# Replacements in an antibody Fv against a peptide ABC transporter substrate-binding protein

The target is a peptide ABC transporter substrate-binding protein from Gammaproteobacteria.

Target sequence: MRMRESDWKVFKRIRALALERFSQRILDECREICMKQTSSAHERYLELFRLIHERDKLIAAAFDRFSRSSAYMSLRLIRSMNLLTDAEVAELSAEAQEVTDPEG

Starting Fv, numbered sequentially along each chain: VH: EVQLQQSGPELEKPGASVKISCMASGYTSTRNRFNWVKQSNGKSLEWIGNIHPAKGRTRYNQKFKDKATLTVDKSSSTAYMQLKSLTSEDSAVYYCARYGYGKNLIFGTLYWGQGTSVTVSS VL: DIVMTQSPATLSVTPGDRVSLSCRASQSIGLFLHWYQQKSHESPRLLIKYLYALDIPSRFSGSGSGSDFTLSINSVEPEDVGVYYCQNNYYGTRTFGSGTKLEIK

Here is the predicted structure of the unmutated complex.
Amino acid sequence: MRMRESDWKVFKRIRALALERFSQRILDECREICMKQTSSAHERYLELFRLIHERDKLIAAAFDRFSRSSAYMSLRLIRSMNLLTDAEVAELSAEAQEVTDPEG
Amino acid sequence: EVQLQQSGPELEKPGASVKISCMASGYTSTRNRFNWVKQSNGKSLEWIGNIHPAKGRTRYNQKFKDKATLTVDKSSSTAYMQLKSLTSEDSAVYYCARYGYGKNLIFGTLYWGQGTSVTVSS
Amino acid sequence: DIVMTQSPATLSVTPGDRVSLSCRASQSIGLFLHWYQQKSHESPRLLIKYLYALDIPSRFSGSGSGSDFTLSINSVEPEDVGVYYCQNNYYGTRTFGSGTKLEIK
Repeated sequence: MRMRESDWKVFKRIRALALERFSQRILDECREICMKQTSSAHERYLELFRLIHERDKLIAAAFDRFSRSSAYMSLRLIRSMNLLTDAEVAELSAEAQEVTDPEG
Repeated sequence: EVQLQQSGPELEKPGASVKISCMASGYTSTRNRFNWVKQSNGKSLEWIGNIHPAKGRTRYNQKFKDKATLTVDKSSSTAYMQLKSLTSEDSAVYYCARYGYGKNLIFGTLYWGQGTSVTVSS
Repeated sequence: DIVMTQSPATLSVTPGDRVSLSCRASQSIGLFLHWYQQKSHESPRLLIKYLYALDIPSRFSGSGSGSDFTLSINSVEPEDVGVYYCQNNYYGTRTFGSGTKLEIK
């Protein structure tokens, strides 16, 4: 079922916030790898490559489809990753909150 | 600190009922459901269902729909699971689990209670 | 109902070994799979949500999609002894696999 226009406007903004938060977590993981003094530079490079590749699968699943028809599925996954605050979720309609409850 | 504290061990006879509690503390969000999981013989895990901490809305695994009843007391942040018509097959460790945030984390994790042992003597 | 099949049932390894634990769903579940670790006399612990590791050593990683999933440990340590469960989390369905017991020997 398509998301109503008012929920779509909220979704666009909170999706951008969620993407930024997830991206920062990934960058923190990358920084940790770069700081490993027990690994060679080549080993750290390979580890970074693997990390980015694996994390991109989650980004693709949650964020790559950006349409009203995919919004509920994306929002359910974003919520299941705990990337939104209670206040942000509360801006959605009751119907959207119900449909996207990852535990419902 | 986020914690889930469960009530203590239960020893019951066949046909009896038992009610297990799970009290949450340290949570910064009130939206995450209390989940209940059965572990039989120290190995097999089965999801029983969950309950919304504010709305009281439940979801059950169909296998447990006629065995378990989930309730919540909003004022004390405590969830309850009642198991009725106990048989030896209900002998298990029962866990509650709930997503939550510990400190100022952007991501939460799944917190578990310590488990409640239920033994049904034949 | 989605059935989750884990193999092997028991895996005996030497510290430092690279191991892979298999989990298969009876139908496609996308990326909606969790991995749990349960050590003796402890509650389960969520290790991997989808492909994302949660505050665990980097030697653990998850892979796969659809119906075939793998938990990898690239250098097993003695502290990794325990039972590992996969769980389907596709649209509110929540079924566990039977577990893989990891032993050191």

All structures and outcomes here come from computational prediction, and none has been measured in an experiment.

## Mutant 1: VH R57N and F107V

Together, R57N and F107V are predicted to be neutral. In CDR-H2, VH Arg57 forms a salt bridge with target Glu98 that the shorter, uncharged asparagine cannot keep. In CDR-H3, VH Phe107 rests against target Phe22, Arg25 and Leu83, whereas valine meets Met81. The new contact may offset the losses. The starting design remains the incumbent, the best design so far.

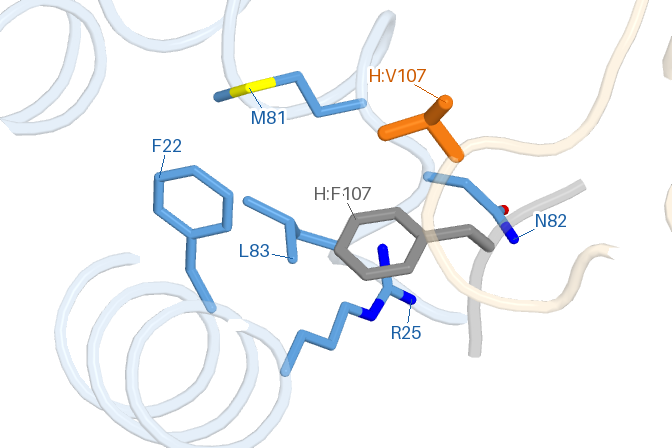
VH F107V, with the old side chain in gray, the new one in orange, and target Phe22, Arg25, Met81 and Leu83 in blue. Each close-up shows one of several predicted models, with close polar atoms joined by dashes; only those that persist from model to model count as bonds in the text.

## Mutant 2: VH I106K and VL Y52I

With I106K and Y52I, predicted affinity is higher. VH residue 106 trades packing against target Arg21 and Leu83 for backbone hydrogen bonds to Arg25 and Asn82. In CDR-L2, VL Ile52 stays against target Arg55 and Leu58 but gives up the tyrosine's contacts with Phe22 and Arg25.

Because the lysine bonds through its backbone, the benefit may reflect loop placement more than charge, though neither replacement is tested alone. Both pass into the new incumbent.

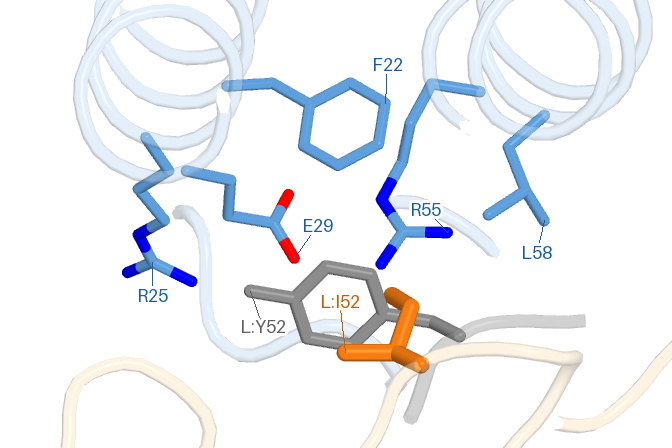
VL Y52I among target Phe22, Arg25, Arg55 and Leu58.

## Mutant 3: VH T30P, K103N and F107M, with VL F32W

The combination of T30P, K103N, F107M and F32W outperforms the incumbent in silico. VH Lys103 has no stable partner, but asparagine lies against target Thr85 and Asp86 and hydrogen-bonds to the Asp86 backbone. VH Met107 contacts target Met81 in place of Phe22 and Arg25, while VH Pro30 only grazes Asp86.

In CDR-L1, the larger ring of VL Trp32 keeps target Leu77 and also reaches Leu58 and Ala61. Wider hydrophobic coverage and a better anchored CDR-H3 may both contribute. All four replacements carry forward.

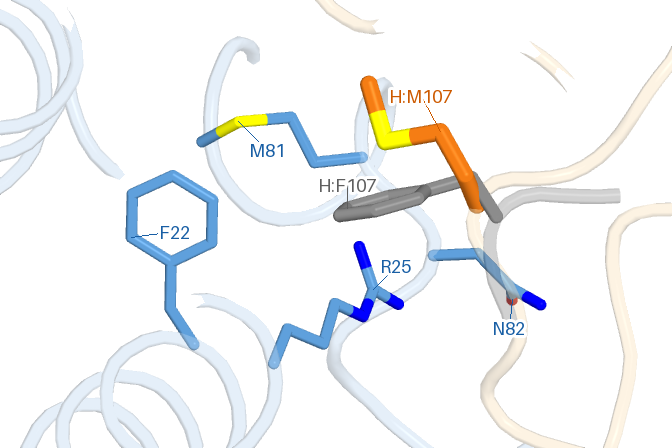
VH F107M beside target Phe22, Arg25, Met81 and Asn82.

## Mutant 4: VH N50K and L105I

The mutant bearing N50K and L105I is predicted to bind far worse. VH Leu105 nestles against target Arg21, Leu84 and Thr85, with a backbone hydrogen bond to Arg25; isoleucine holds none of these. VH Lys50 still bonds to the backbone of target Glu103, but the Fv shifts, breaking the bonds from VH Ser29 to target Asp86 and from VH Asn35 to Glu103. Either isoleucine's branching near the backbone or lysine's length and charge could be responsible. The incumbent stands.

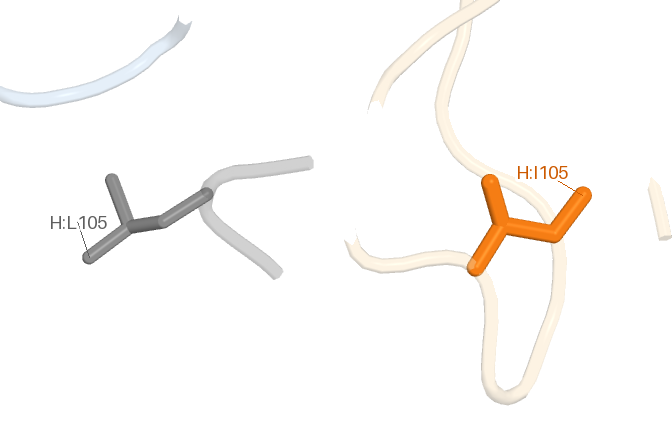
VH L105I, with the earlier binder overlaid on the new pose and no target residue near enough to draw.

## Mutant 5: VH R57S, R59D, G102L and N103I

As a set, R57S, R59D, G102L and N103I come out behind in the prediction and are dropped. VH Ser57 loses the salt bridge to target Glu98, and VH Asp59 only brushes the C-terminal Gly104, against which arginine packs. In CDR-H3, Leu102 loses the backbone bond to target Asn82, and Ile103 lets go of Thr85 and Asp86. Mutant 1 tolerates losing the same salt bridge, so the other changes seem likelier causes.

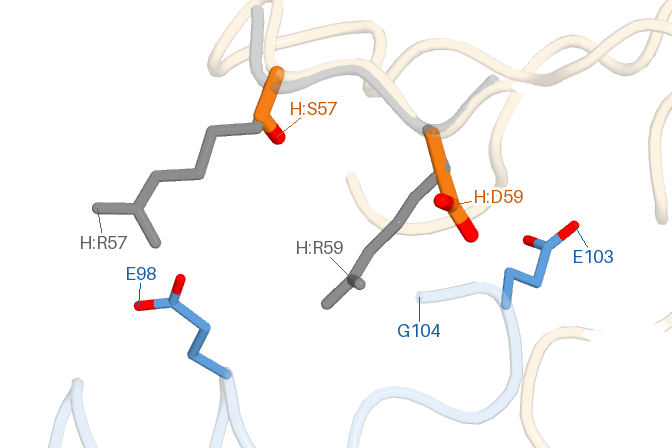
VH R59D and R57S near target Glu98, Glu103 and Gly104.

## Mutant 6: VH R59S and Y101W

Predicted affinity is about the same with R59S and Y101W, so the incumbent stays. VH Ser59 largely withdraws from target Gly104. VH Trp101 keeps the packing against target Ser80 and Asn82 and extends to Pro102 and Glu103, but lacks tyrosine's hydrogen bond to the Ser80 backbone. The broader ring may repay what is lost.

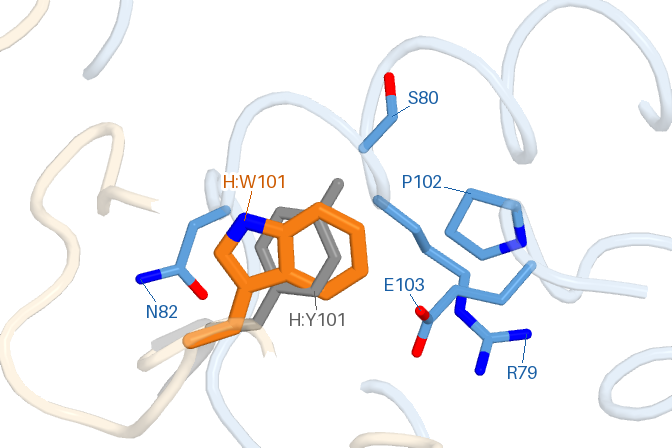
VH Y101W with target Ser80, Asn82, Pro102 and Glu103.

## Mutant 7: VH L105P and VL G92L

The L105P and G92L pair underperforms in silico and is set aside. VH Pro105 makes a backbone bond to target Asn82 but abandons leucine's site on Arg21, Leu84 and Thr85. Nearby, VH Tyr101, Gly102 and Asn103 lose hydrogen bonds to the target, suggesting that proline's constrained backbone reshapes CDR-H3. VL residue 92 stays at the fringe of target Arg76 and Gly104.

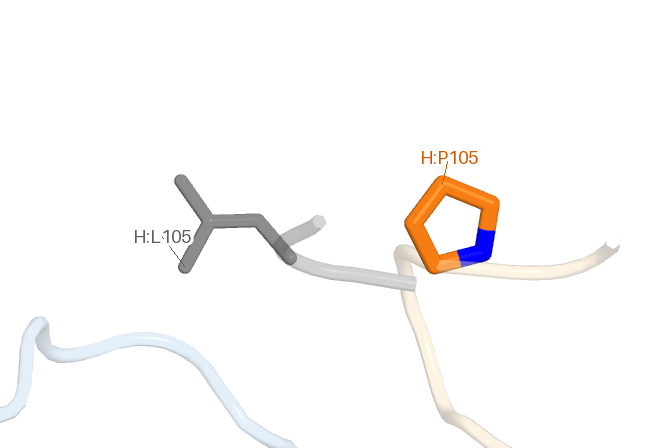
VH L105P, with the previous binder superimposed on the new pose and no target residue within drawing range.

## Mutant 8: VH L105P and VL Y50D

When L105P is paired with Y50D, predicted affinity is much lower. VH Pro105 again forfeits leucine's packing, and neighboring hydrogen bonds disappear. VL Tyr50 covers target Ser80 and Met81 and hydrogen-bonds to Ser80, which the short, charged aspartate scarcely reaches. The drop exceeds that of mutant 7, which shares the proline, so the tyrosine probably matters in its own right. Neither replacement is kept.

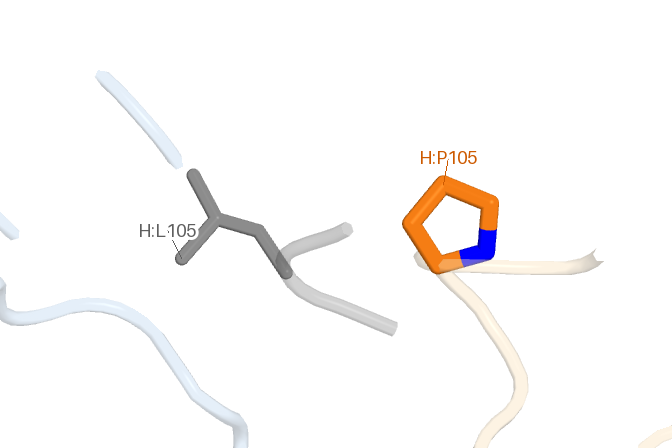
VH L105P in an overlay of the old binder on the new pose, with no target residue close enough to appear.

## Mutant 9: VH S29D, R57N and M107G, with VL I52V

Combining S29D, R57N, M107G and I52V is predicted to be strongly deleterious. In CDR-H1, Ser29 hydrogen-bonds to target Asp86, whereas aspartate puts a negative charge beside that acid and probably repels it. VH Asn57 loses the bridge to target Glu98, VH Gly107 has no side chain to cover Met81, and VL Val52 retreats from Phe22, Arg55 and Leu58. The penalty cannot be assigned to one replacement, and the incumbent holds.

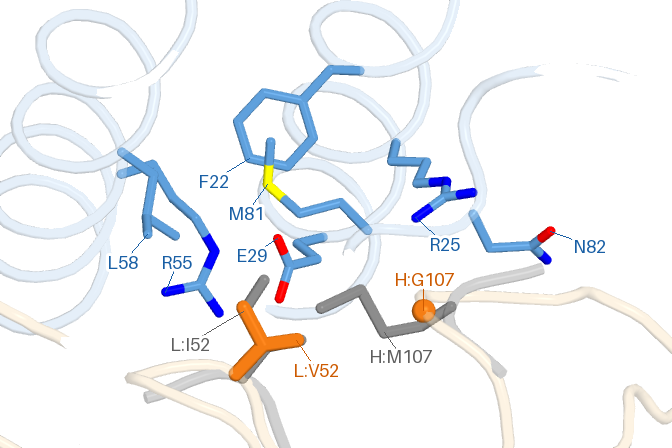
VL I52V and VH M107G amid target Phe22, Arg25, Arg55, Leu58 and Met81.

## Mutant 10: VH R59F and VL L51D

R59F with L51D comes out level in the prediction and is not adopted. VH Phe59 lies against target Gly104, as arginine does. VL Leu51 hardly engages the target, while aspartate gains a salt bridge and a backbone hydrogen bond to Arg55. It also approaches target Glu54, so attraction and repulsion may cancel on this helix of mixed charge.

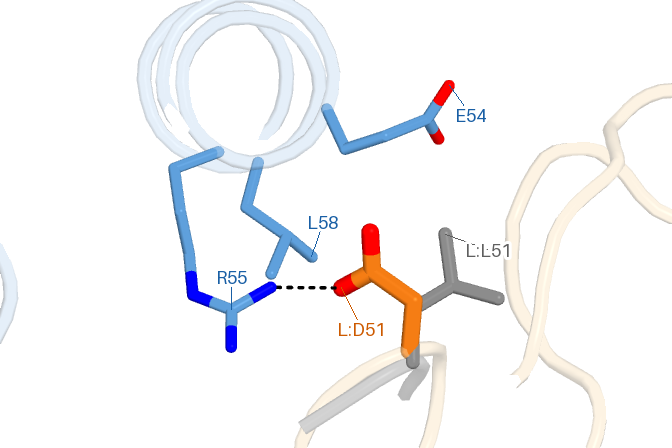
VL L51D next to target Glu54, Arg55 and Leu58.

## Mutant 11: VL Y91P and G92S

The CDR-L3 replacements Y91P and G92S are predicted to be neutral. VL Pro91 retains tyrosine's contact with target Arg76 but not with Met73, and VL Ser92 loses glycine's faint contact with Arg76 and Gly104. This part of the loop appears to contribute little. The incumbent is unchanged.

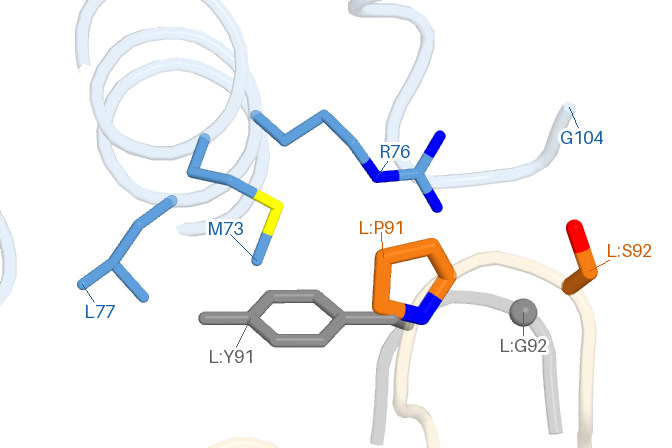
VL Y91P and G92S with target Met73, Arg76, Leu77 and Gly104.

## Mutant 12: VH L105E and VL Y91E

An Fv carrying L105E and Y91E is predicted to bind worse and is discarded. Neither glutamate finds a lasting partner: VH residue 105 leaves target Arg21, Leu84 and Thr85, and VL residue 91 leaves Met73 and Arg76. VH Tyr101 and Gly102 also lose their hydrogen bonds. Given the tolerance seen in mutant 11, removing the leucine is the more plausible cause, although the new charge on VL could contribute.

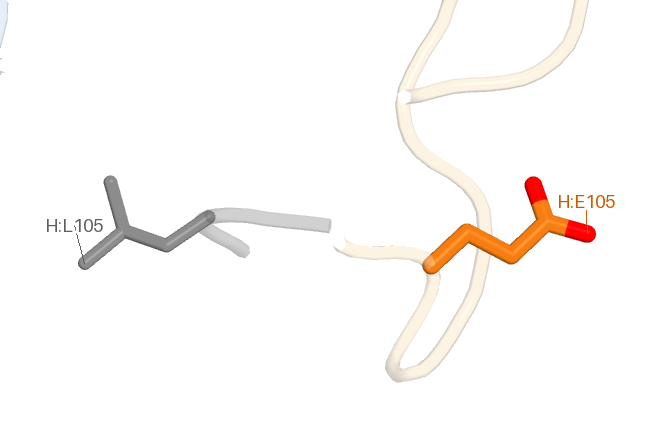
VH L105E, with the earlier binder placed on the new pose and no target residue near enough to show.

## Mutant 13: VH N35H and G102D

In silico, N35H plus G102D performs on a par with the incumbent, which stays. VH His35 preserves asparagine's hydrogen bond to target Glu103, and VH Asp102 preserves glycine's backbone bond to Asn82. VH Asn103 no longer packs against target Asp86, but the surviving bonds may explain why little changes.

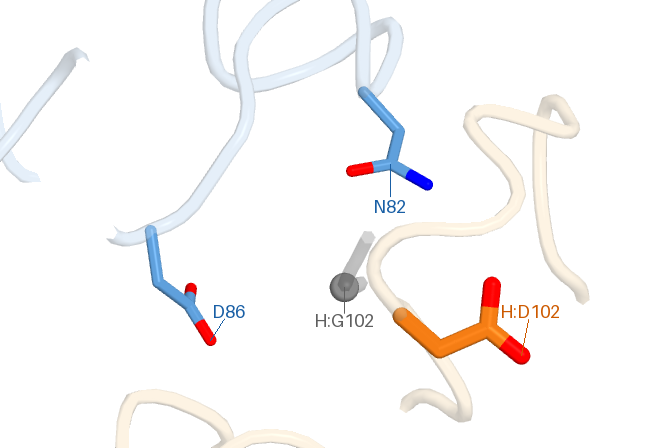
VH G102D near target Asn82 and Asp86.

## Mutant 14: VL I52V and Y91K

I52V and Y91K leave predicted affinity essentially unchanged and are not retained. The smaller VL Val52 keeps target Arg55 but loses Phe22 and Leu58. VL Lys91 only skims target Met73 and Arg76, where tyrosine packs. Both positions seem forgiving, which suggests that I52V alone does not account for the large drop in mutant 9.

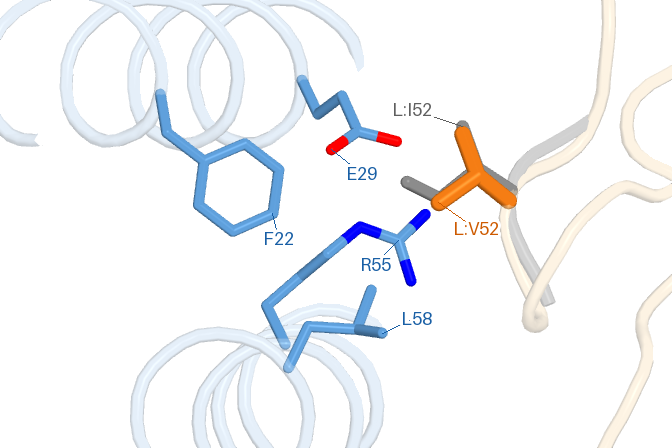
VL I52V beside target Phe22, Arg55 and Leu58.

## Mutant 15: VH R31Y and N104T

The mutant with R31Y and N104T comes out ahead in the prediction and becomes the incumbent. VH Arg31 offers a salt bridge to target Asp86 and a hydrogen bond to Asn82. Tyrosine instead lies against the helix at Asp86 and Val89, while VH Tyr27 gains a hydrogen bond to Asp86.

VH Asn104 has only a glancing contact with target Asn82, but threonine settles against Arg21, Leu83, Leu84 and Thr85, with a backbone bond to Arg25. It thus takes over the site held by VH Leu105, and VH Asn103 releases target Asp86. A compact, partly polar side chain may suit this mixed surface, though the two replacements cannot be credited separately.

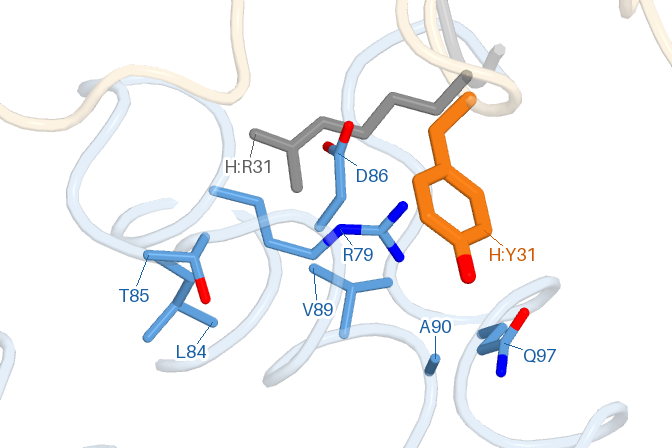
VH R31Y among target Thr85, Asp86, Val89 and Ala90.

## Mutant 16: VH Y31F and R33G

Predicted affinity is lower with Y31F and R33G, and the incumbent remains. VH Phe31 keeps target Asp86 and Val89 and adds Ala90. VH Gly33 retains a backbone bond to target Glu103 but loses arginine's packing there and its salt bridge to Asp101. Since the ring at VH 31 still packs, the missing arginine is the likelier cause, even though VH Arg59 forms new bridges to target Glu98 and Asp101.

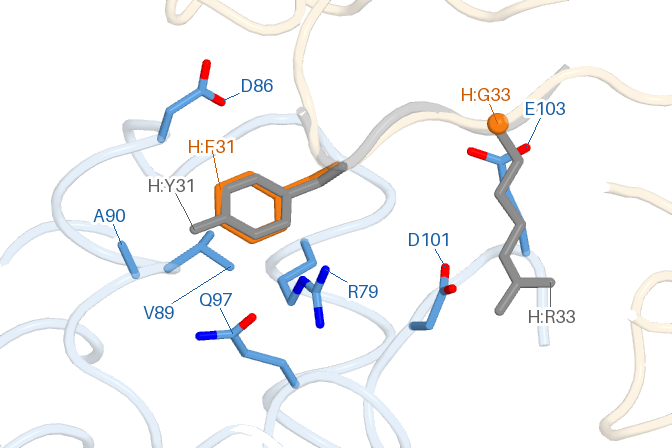
VH Y31F and R33G with target Asp86, Val89, Ala90, Asp101 and Glu103.

## Mutant 17: VH Y31E and VL Y50A

Y31E together with Y50A is predicted to be deleterious and goes no further. VH Glu31 gives up the packing against target Asp86 and Val89 and sits near the like charge of Asp101. VL Ala50 loses target Ser80 and Met81, leaving only slight contact with Leu58. Lost aromatic surface and charge repulsion could both play a part.

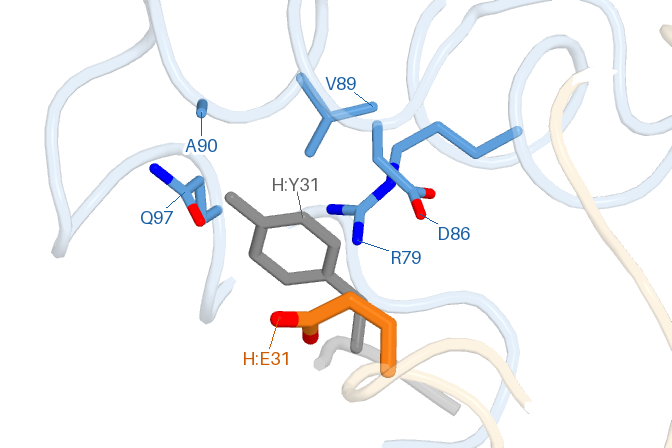
VH Y31E near target Arg79, Asp86, Val89 and Gln97.

## Mutant 18: VL L31G and L51I

With L31G and L51I, the Fv underperforms the incumbent in silico, so neither is kept. VL Leu31 leans on target Lys57 and Leu58, and glycine removes that contact. Its neighbor VL Trp32 also loses target Leu58 and Ala61. VL residue 51 remains marginal to target Glu54 and Arg55, so weaker CDR-L1 packing is the probable explanation.

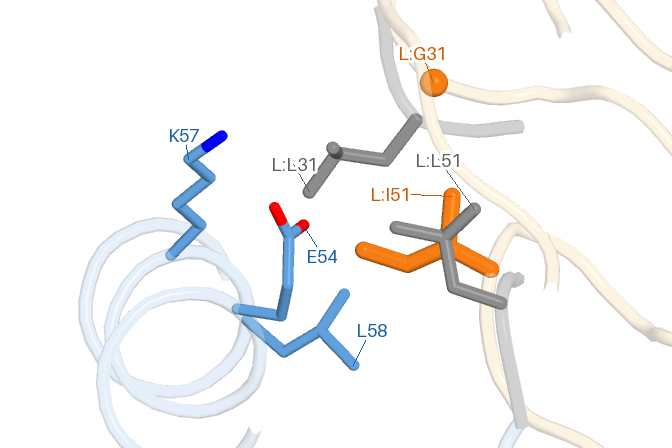
VL L51I and L31G beside target Glu54, Lys57 and Leu58.

## The final design

Mutant 15 is the best design overall. It is predicted to bind far better than the starting Fv, with a confidently modelled interface. It carries VH T30P, R31Y, K103N, N104T, I106K and F107M, along with VL F32W and Y52I.

Final sequence: VH: EVQLQQSGPELEKPGASVKISCMASGYTSPYNRFNWVKQSNGKSLEWIGNIHPAKGRTRYNQKFKDKATLTVDKSSSTAYMQLKSLTSEDSAVYYCARYGYGNTLKMGTLYWGQGTSVTVSS VL: DIVMTQSPATLSVTPGDRVSLSCRASQSIGLWLHWYQQKSHESPRLLIKYLIALDIPSRFSGSGSGSDFTLSINSVEPEDVGVYYCQNNYYGTRTFGSGTKLEIK

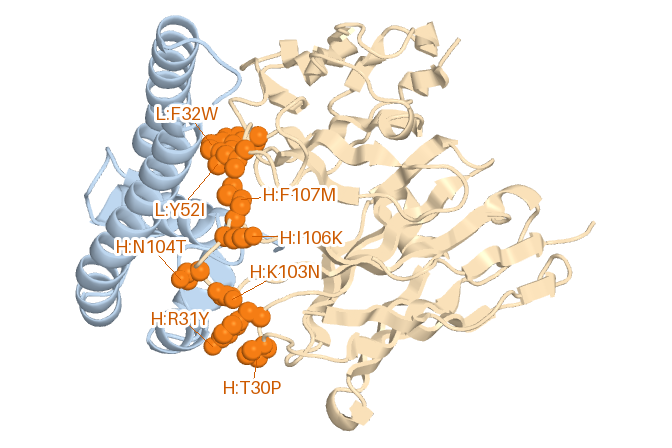
The whole final complex, with the target in pale blue, the binder in pale orange and side chains that differ from the start as orange spheres.

## What this target wants from a binder

The predictions favor a CDR-H3 that follows the target from Ser80 to Thr85 and reaches Arg21 and Arg25. That means an aromatic ring at VH 101, backbone hydrogen bonds from VH 102, 103, 104 and 106, compact threonine at VH 104, and methionine at VH 107 against target Met81. Leucine is the safest choice at VH 105: every mutant replacing it falls behind, although all carry other replacements and precede Thr104.

Along the target's acidic stretch from Asp86 to Glu103, the predictions favor hydrogen-bond donors at VH 27, 29 and 35, an aromatic ring at VH 31 and arginine at VH 33. On the helices bearing target Leu58, Leu77 and Met81, they favor bulky hydrophobic or aromatic side chains, as in VL Leu31, Trp32 and Tyr50. A smaller aliphatic residue serves at VL 52, while VH 59 and VL 91 appear to accept variety.

The predictions argue against acids at VH 29 or 31, proline at VH 105, and cutting back the side chains at VH 33, VL 31 or VL 50. Because every mutant combines replacements, each of these preferences is an inference.